Design review: a 67-residue minibinder against the Mini-circle protein

The target is the Mini-circle protein from Actinomycetota; the sequence shown may be one domain of it.

Target sequence: MHTARGDVSLAGVSEVPPRPRRREQRPVGERETLEAFLDDYRDIVLRKVTGLSDAEARRRLVTSATTVGGLVKHLRWVEYGWFSQLLQERTNDNRRTHKRSWEFEFFPEESLATLIGEYRAQCEESRRIAARYSLDHQVPHVRLGRVSLRWIYVHMIEETARHTGQLDILREQLDGTTGFDG

Starting binder: MSEVEKKLKKRDDRILEAFGKYFENFSPEVVEENKKIIGKMLDNLEEEGIELTYEVVEDTIDYLAPV

Predicted starting complex, target first:
Amino acid sequence: MHTARGDVSLAGVSEVPPRPRRREQRPVGERETLEAFLDDYRDIVLRKVTGLSDAEARRRLVTSATTVGGLVKHLRWVEYGWFSQLLQERTNDNRRTHKRSWEFEFFPEESLATLIGEYRAQCEESRRIAARYSLDHQVPHVRLGRVSLRWIYVHMIEETARHTGQLDILREQLDGTTGFDG
Amino acid sequence: MSEVEKKLKKRDDRILEAFGKYFENFSPEVVEENKKIIGKMLDNLEEEGIELTYEVVEDTIDYLAPV
Repeated sequence: MHTARGDVSLAGVSEVPPRPRRREQRPVGERETLEAFLDDYRDIVLRKVTGLSDAEARRRLVTSATTVGGLVKHLRWVEYGWFSQLLQERTNDNRRTHKRSWEFEFFPEESLATLIGEYRAQCEESRRIAARYSLDHQVPHVRLGRVSLRWIYVHMIEETARHTGQLDILREQLDGTTGFDG
Repeated sequence: MSEVEKKLKKRDDRILEAFGKYFENFSPEVVEENKKIIGKMLDNLEEEGIELTYEVVEDTIDYLAPV
């Protein structure tokens, strides 16, 4: 027992180091750079929605139906679509046969805590799936022909960053929180 | 032409009707790759008893082809 806690802190403390982020720059390869950028924005999503009530996450603060909860829900399904479905070339997952518009709607029976948990879980699953493929691996895409995992990473960074910009504004309107650290 | 072959042709026509504009610049190999994956998706819906209307085909492919 004593060896696990003395010199080998690995047994009694978190054994997983923090993932590198782009602001903590080190000499890294292309994959690690893409992963760090995407993970940075995944973290921003979580920080911008943490601490809000369900009522706040459901408020409509713009003329569209866009809400904080709806954006988190949408981002979970975007992660699912690119990594779980497209990259793996799934053809028999009918869990997404519901209306696509529901991906942006924060229904009264849903909680923000559940939406956050689902987003976290999907991000972990996306990481696990992507680790199985090279950046040059290509899959069919009905509108684009073929896309590579490299292309998917760039697009996911773009998609997630764009929506964090929307979350920034909504969060500021809700409680005045600003900046990346929010 | 057998009834199975006629059904497969109708499904191909549905796919082309919904998404043929995207295929215009793809090589024949890429078109066939996409049709094969879409065909498998539609097979799964039919096995569940879902009628393959234009709307169902379009929604299925849009839902499973992220943007």

Nothing here was measured in a lab: the structures are computed, and so are the outcomes, each called from how a structure prediction model judged the interface.

1. The first variant carried four substitutions. Phe26 to Trp changed a loop residue packed on the target's Val142, Leu144 and Gly145. Glu29 to Lys, in helix 2, replaced the partner in a salt bridge with the target's Arg146. Met41 to Val and Glu48 to Pro, also in helix 2, altered a contact with Thr91 and a hydrogen bond to Asn94. The variant ranked far worse than the starting design, which stayed the running best. The model gave no trustworthy placement, so new contacts cannot be read. Putting a positive lysine near Arg146 probably hurt, but the four changes cannot be separated.

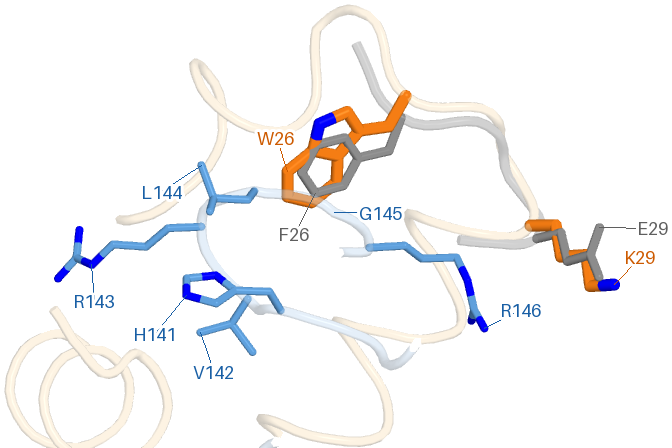
Close-up of Phe26 to Trp and Glu29 to Lys, with old side chains in gray, new ones in orange and the target's His141 to Arg146 in blue. Only one of the repeated predictions is pictured each time, with dashes for its possible hydrogen bonds; the text goes by what most predictions agree on, which may be fewer bonds.

2. Next came Met41 to Ile, at the helix 2 position resting on the target's Thr91, and Leu64 to Arg, near the end of helix 3, where the leucine only grazed Gln85 and Leu86. This variant is predicted to strengthen binding, and both substitutions were carried forward. Ile41 kept its Thr91 contact, while Arg64 found no lasting partner. Elsewhere, Phe26 gained Arg143 and Ile50 gained Arg96, but Tyr63 lost Arg96 and Pro66 lost Leu86. These mixed shifts do not clearly explain the gain.

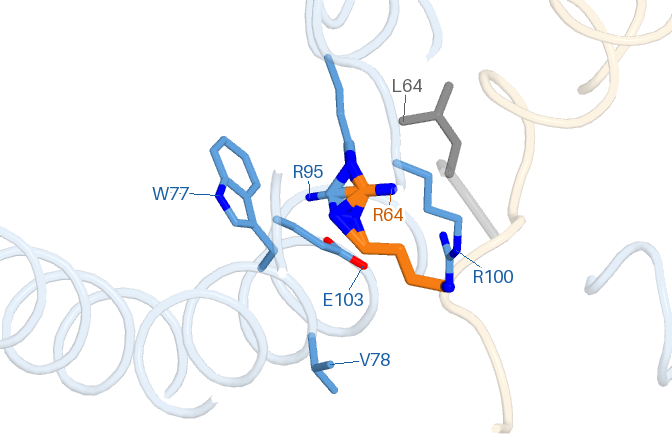
Close-up of Leu64 to Arg, the old binder laid onto the new pose, with the target's Trp77, Val78, Arg95, Arg100 and Glu103 drawn.

3. Two helix 1 substitutions followed, Leu8 to Glu and Ala18 to Val. Neither old residue had a steady contact with the target. The variant outperformed the running best in silico and replaced it, keeping both changes. Neither new residue touched the target either, so the interface offers no explanation. An effect on the binder itself is possible, but unproven.

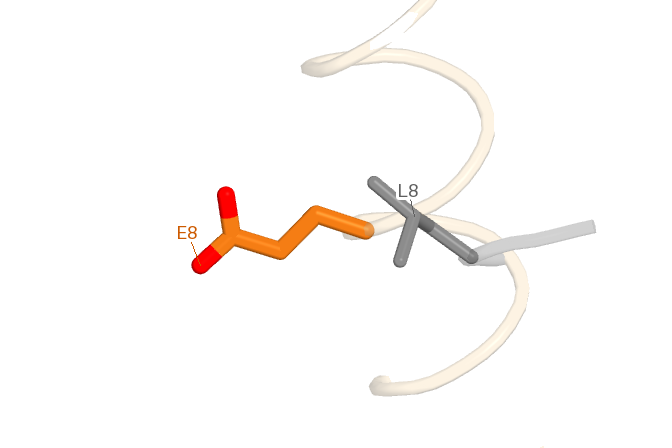
Close-up of Leu8 to Glu, where no target residue is close enough to be drawn.

4. This variant combined Tyr22 to His, Ile41 to His, Leu45 to Ala and Ile50 to Met. In the running best, Tyr22 of helix 1 packed on the target's Arg143 and hydrogen-bonded to it; Ile41 of helix 2 lay on Thr91; Leu45 of helix 2 and Ile50 in the following loop both packed on Arg96. The model rated the variant much less likely to bind, and the running best stood. With no reliable placement, the new contacts are unknown. Alanine offers far less greasy surface than leucine, which may have contributed.

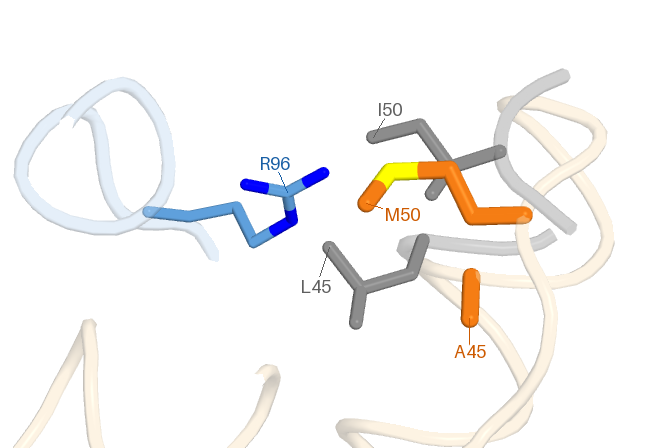
Close-up of Ile50 to Met and Leu45 to Ala, the variant laid onto the earlier design's pose, with the target's Arg96 drawn.

5. Phe23 to Leu altered a helix 1 side chain packed on the target's Val142. Asn34 to Ile altered a helix 2 side chain that hydrogen-bonded to the backbone of His141, Val142 and Gly145. Predicted binding weakened sharply, and the pair was dropped. The binder settled in a different pose, with Ile34 against the target's Pro27 and Phe37 and Leu23 without a steady contact. Isoleucine's side chain cannot form hydrogen bonds, a likely part of the loss.

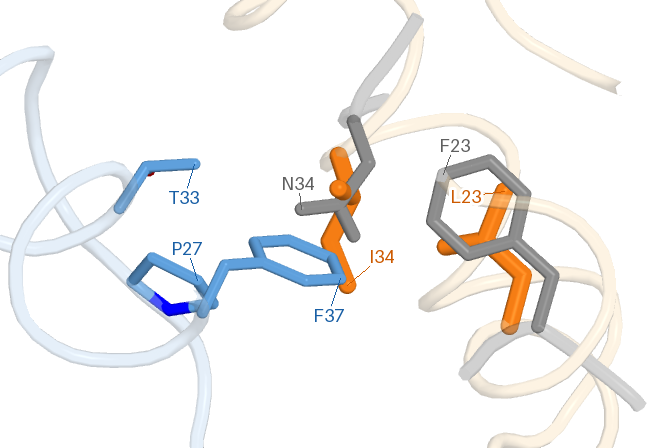
Close-up of Asn34 to Ile and Phe23 to Leu, the old binder laid onto the new pose, with the target's Pro27, Thr33 and Phe37 drawn.

6. Val56 to Phe enlarged a helix 3 residue that only brushed the target's Arg96, and Val67 to Ala trimmed the last residue, which had no steady contact. The variant ranked far below the running best, which was kept. Phe56 did pack on Thr97 and Lys99, but the pose shifted: Phe19 and Phe26 lost Val142, and Glu29 lost its salt bridge with Arg146. The bulk of Phe56 may have forced that trade, though Ala67 changed alongside it.

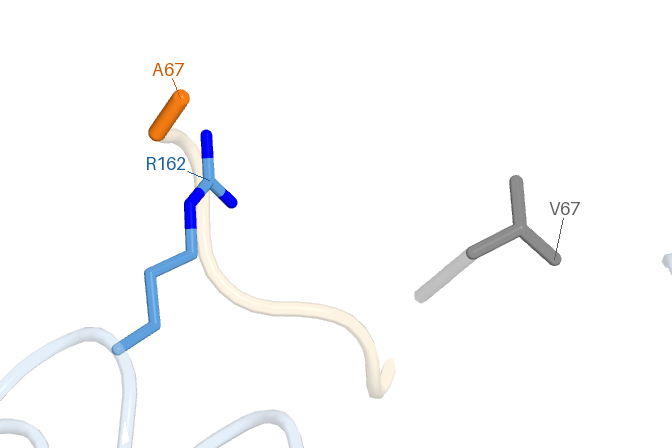
Close-up of Val67 to Ala, the old binder laid onto the new pose, with the target's Arg162 drawn.

7. Phe19 to Tyr added a hydroxyl to a helix 1 ring packed on the target's Val142, and Lys40 to Ala shortened a helix 2 side chain lying on Thr91. In silico the variant underperformed by a wide margin, and neither change was kept. Both new residues held their old contacts. Glu33 gained Pro140, while Asn44 lost a hydrogen bond to Thr91. A polar hydroxyl may suit the greasy Val142 poorly, but the contacts leave the size of the drop largely unexplained.

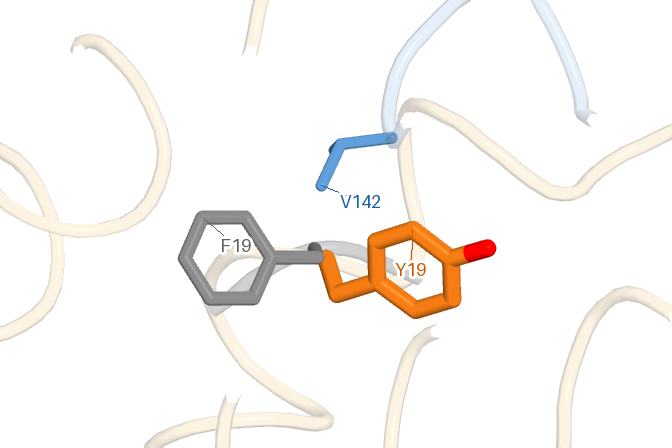
Close-up of Phe19 to Tyr, with the target's Val142 drawn.

8. Four substitutions came together: Glu24 to Lys in a loop, Lys35 to Leu in helix 2, and Tyr54 to Arg and Tyr63 to Asn in helix 3. The first three positions had no steady target contact. Tyr63 packed on the target's Arg95, Lys99 and Arg100 and hydrogen-bonded to the backbone of the last two. The variant ranked better and became the running best, with all four changes. Asn63 now packed on Arg96, bonded to it through its own backbone, and reached the backbone of His98 with its side chain. Leu45 gained Asn94, and Ala65 gained a backbone hydrogen bond to His141. A small polar asparagine plausibly fits here, but the other three changes may share the credit.

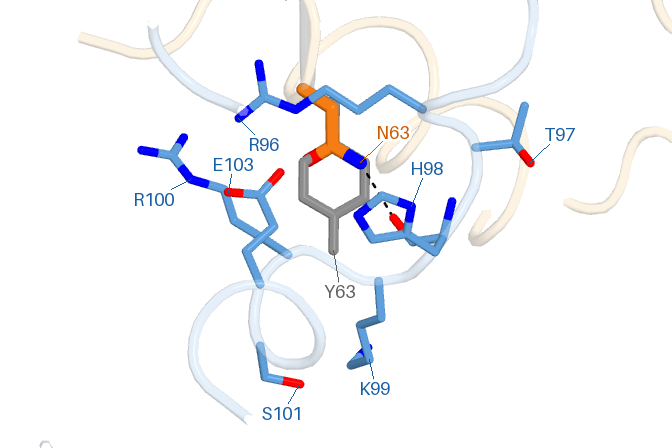
Close-up of Tyr63 to Asn, with the target's Arg96 to Ser101 and Glu103 drawn.

9. The substitutions were Tyr22 to Trp, Asp59 to Tyr, Arg64 to Asp and Pro66 to Val. Tyr22 still packed on and hydrogen-bonded to the target's Arg143. Asp59, in helix 3, only skimmed Thr97, His98 and Lys99. Arg64 now packed on Gln85 and hydrogen-bonded to the backbone of Gln85 and Arg90. Pro66, in the closing loop, packed on Trp82 and Arg100 and made a backbone hydrogen bond to Trp82. By the model, this variant was far less likely to bind, so the running best remained. Tyr59 gained a broad contact from Arg96 to Glu103, and Trp22 packed on Val142 and Arg143. But the pose shifted, Asp64 held nothing, and Val66 scarcely met Arg162. Aspartate is shorter than arginine and oppositely charged, a probable reason that anchor vanished.

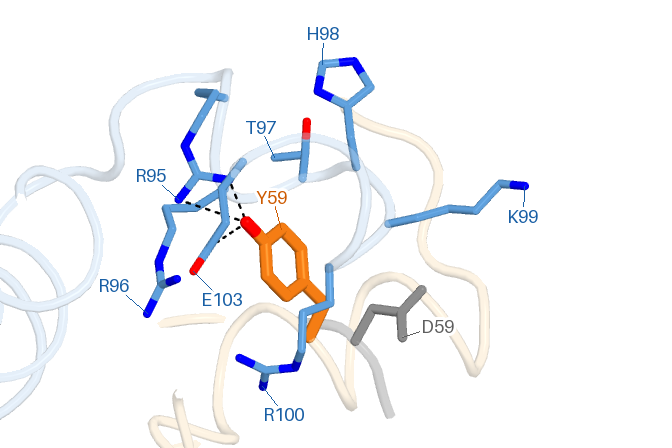
Close-up of Asp59 to Tyr, with the target's Arg95 to Arg100 and Glu103 drawn.

10. Ile61 to Leu changed a helix 3 residue packed on the target's Val142, and Arg64 to Gln changed the neighbor holding Gln85 and Arg90. Computed binding was much weaker, and the running best did not change. Leu61 hardly met Val142, and Gln64 kept only a hydrogen bond to Gln85. Tyr22 lost its bond to Arg143, and Ala65 its bond to His141. Glutamine is shorter than arginine and uncharged, which may explain its smaller hold.

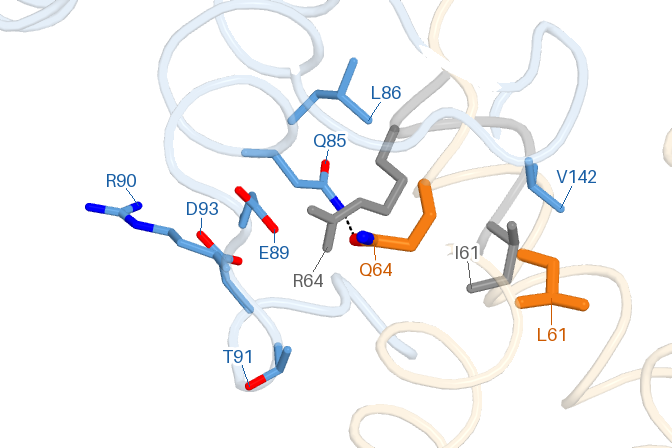
Close-up of Arg64 to Gln and Ile61 to Leu, with the target's Gln85, Leu86, Glu89, Arg90, Thr91, Asp93 and Val142 drawn.

11. Three helix 2 substitutions, Asn34 to His, Ile37 to Met and Asn44 to Ser, were joined by Pro66 to Ala in the closing loop. Asn34 bonded to the backbone of the target's His141, Val142 and Gly145; Ile37 packed on Glu89, Thr91 and Pro140; Asn44 packed on Asn92 and hydrogen-bonded to Thr91; Pro66 held Trp82 and Arg100. The variant fell far behind the running best and was set aside. His34 kept two of its three backbone partners, Met37 lost Glu89 and Thr91, Ser44 swapped Thr91 for Asn94, and Ala66 lost Trp82. Phe19, Phe23 and Phe26 all came off Val142, perhaps because the larger histidine crowded the area.

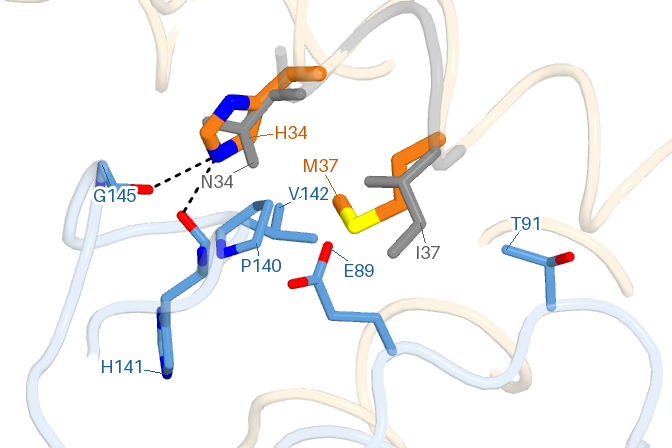
Close-up of Asn34 to His and Ile37 to Met, with the target's Glu89, Thr91, Pro140, His141, Val142 and Gly145 drawn.

12. Phe19 to Leu shrank the helix 1 ring on the target's Val142, and Glu33 to Leu removed a helix 2 charge paired with Arg146. Binding was predicted to be far weaker, leaving the running best in place. Leu19 and Leu33 made only marginal contacts, and Tyr22 again lost its bond to Arg143. Leucine has no charge to pair with Arg146, a likely cost.

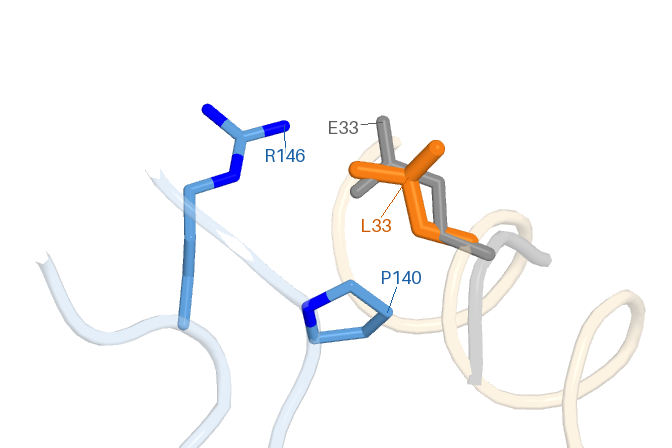
Close-up of Glu33 to Leu, with the target's Pro140 and Arg146 drawn.

13. Two helix 2 substitutions, Asn34 to Leu and Leu45 to Thr, changed the side chain bonded to the target's 141, 142 and 145 backbone and the one packed on Asn94. The outcome was a steep predicted loss, and the running best was retained. No dependable placement emerged. Leucine cannot replace asparagine's hydrogen bonds, but Thr45 may also have mattered.

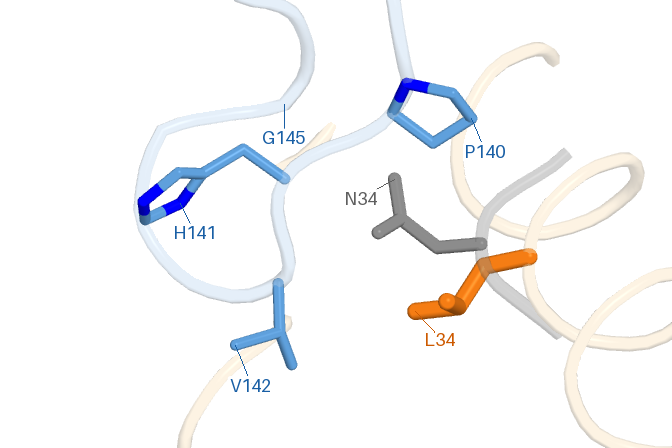
Close-up of Asn34 to Leu, the variant laid onto the earlier design's pose, with the target's Pro140, His141, Val142 and Gly145 drawn.

14. Asn34 to Leu was tried again, now with Lys40 to Arg, at the helix 2 position lying on the target's Thr91. The variant ranked worse, plainly but not drastically, and was not adopted. Arg40 kept Thr91. Leu34 packed on Pro140, His141 and Val142, while Glu29 lost Arg146. Greasy packing apparently did not make up for the missing hydrogen bonds.

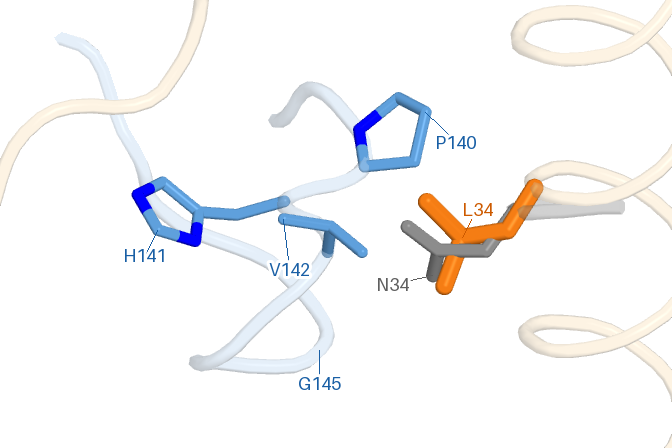
Close-up of Asn34 to Leu in the variant with Lys40 to Arg, with the target's Pro140, His141, Val142 and Gly145 drawn.

15. The last variant held Phe19 to Tyr and Phe23 to Trp, both on helix 1 rings against the target's Val142; Glu48 to Asp, in helix 2 and barely near Asn94; and Arg64 to Glu, at the helix 3 anchor on Gln85 and Arg90. It ranked far worse, without a credible placement. Reversing the charge at 64 may have contributed, but nothing isolates it.

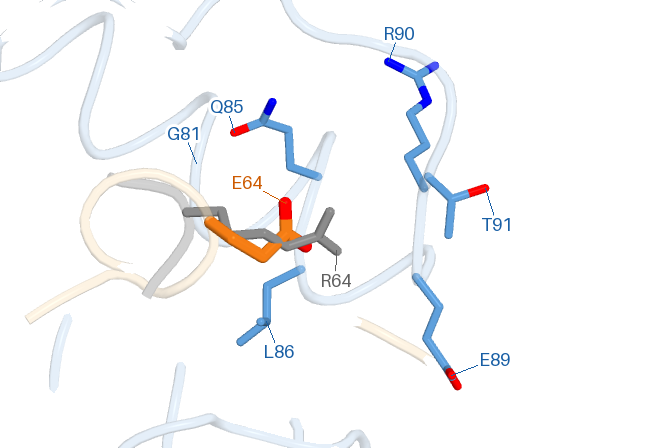
Close-up of Arg64 to Glu, the variant laid onto the earlier design's pose, with the target's Gly81, Gln85, Leu86, Glu89, Arg90 and Thr91 drawn.

The overall best was therefore the variant from the eighth trial, ranked far above the starting design by the model. Whether it truly binds is unknown.

Final binder: MSEVEKKEKKRDDRILEVFGKYFKNFSPEVVEENLKIIGKILDNLEEEGIELTREVVEDTIDNRAPV

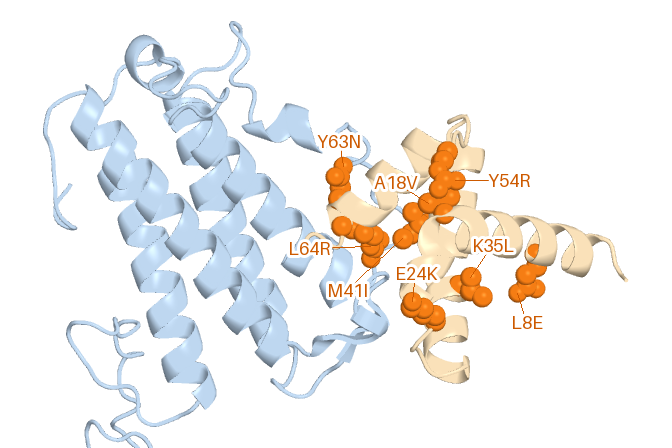
The whole final complex, target in pale blue and binder in pale orange, with side chains that differ from the start as orange spheres.

The predictions favor a binder that covers the target's Val142 with greasy side chains: Phe19, Phe23, Phe26 and Ile61. Every replacement tried at these positions, even a similar one, came in a variant that ranked far worse. Beside them, Tyr22 suits Arg143, and neither His nor Trp did well in its place. Arg146 calls for negative charge, from Glu29 and Glu33. Position 34 wants a compact polar side chain that can hydrogen-bond to the target's backbone; Ile, His and Leu all accompanied losses.

At the other edge, position 41 accepted Ile against Thr91, and Asn63 and Arg64 appear to suit the polar stretch from Gln85 to His98. Asp, Gln and Glu at 64 all coincided with large losses. Pro66 is best left against Trp82 and Arg100.

What to avoid, by these predictions, is losing charge pairs, swapping asparagine 34 for a greasy residue, or adding bulk at the edge, as with Phe56 and Tyr59, where new contacts came with a shifted pose. Substitutions were always made in groups, so each lesson is a lean rather than a proof, and some gains came with changes that never touched the target.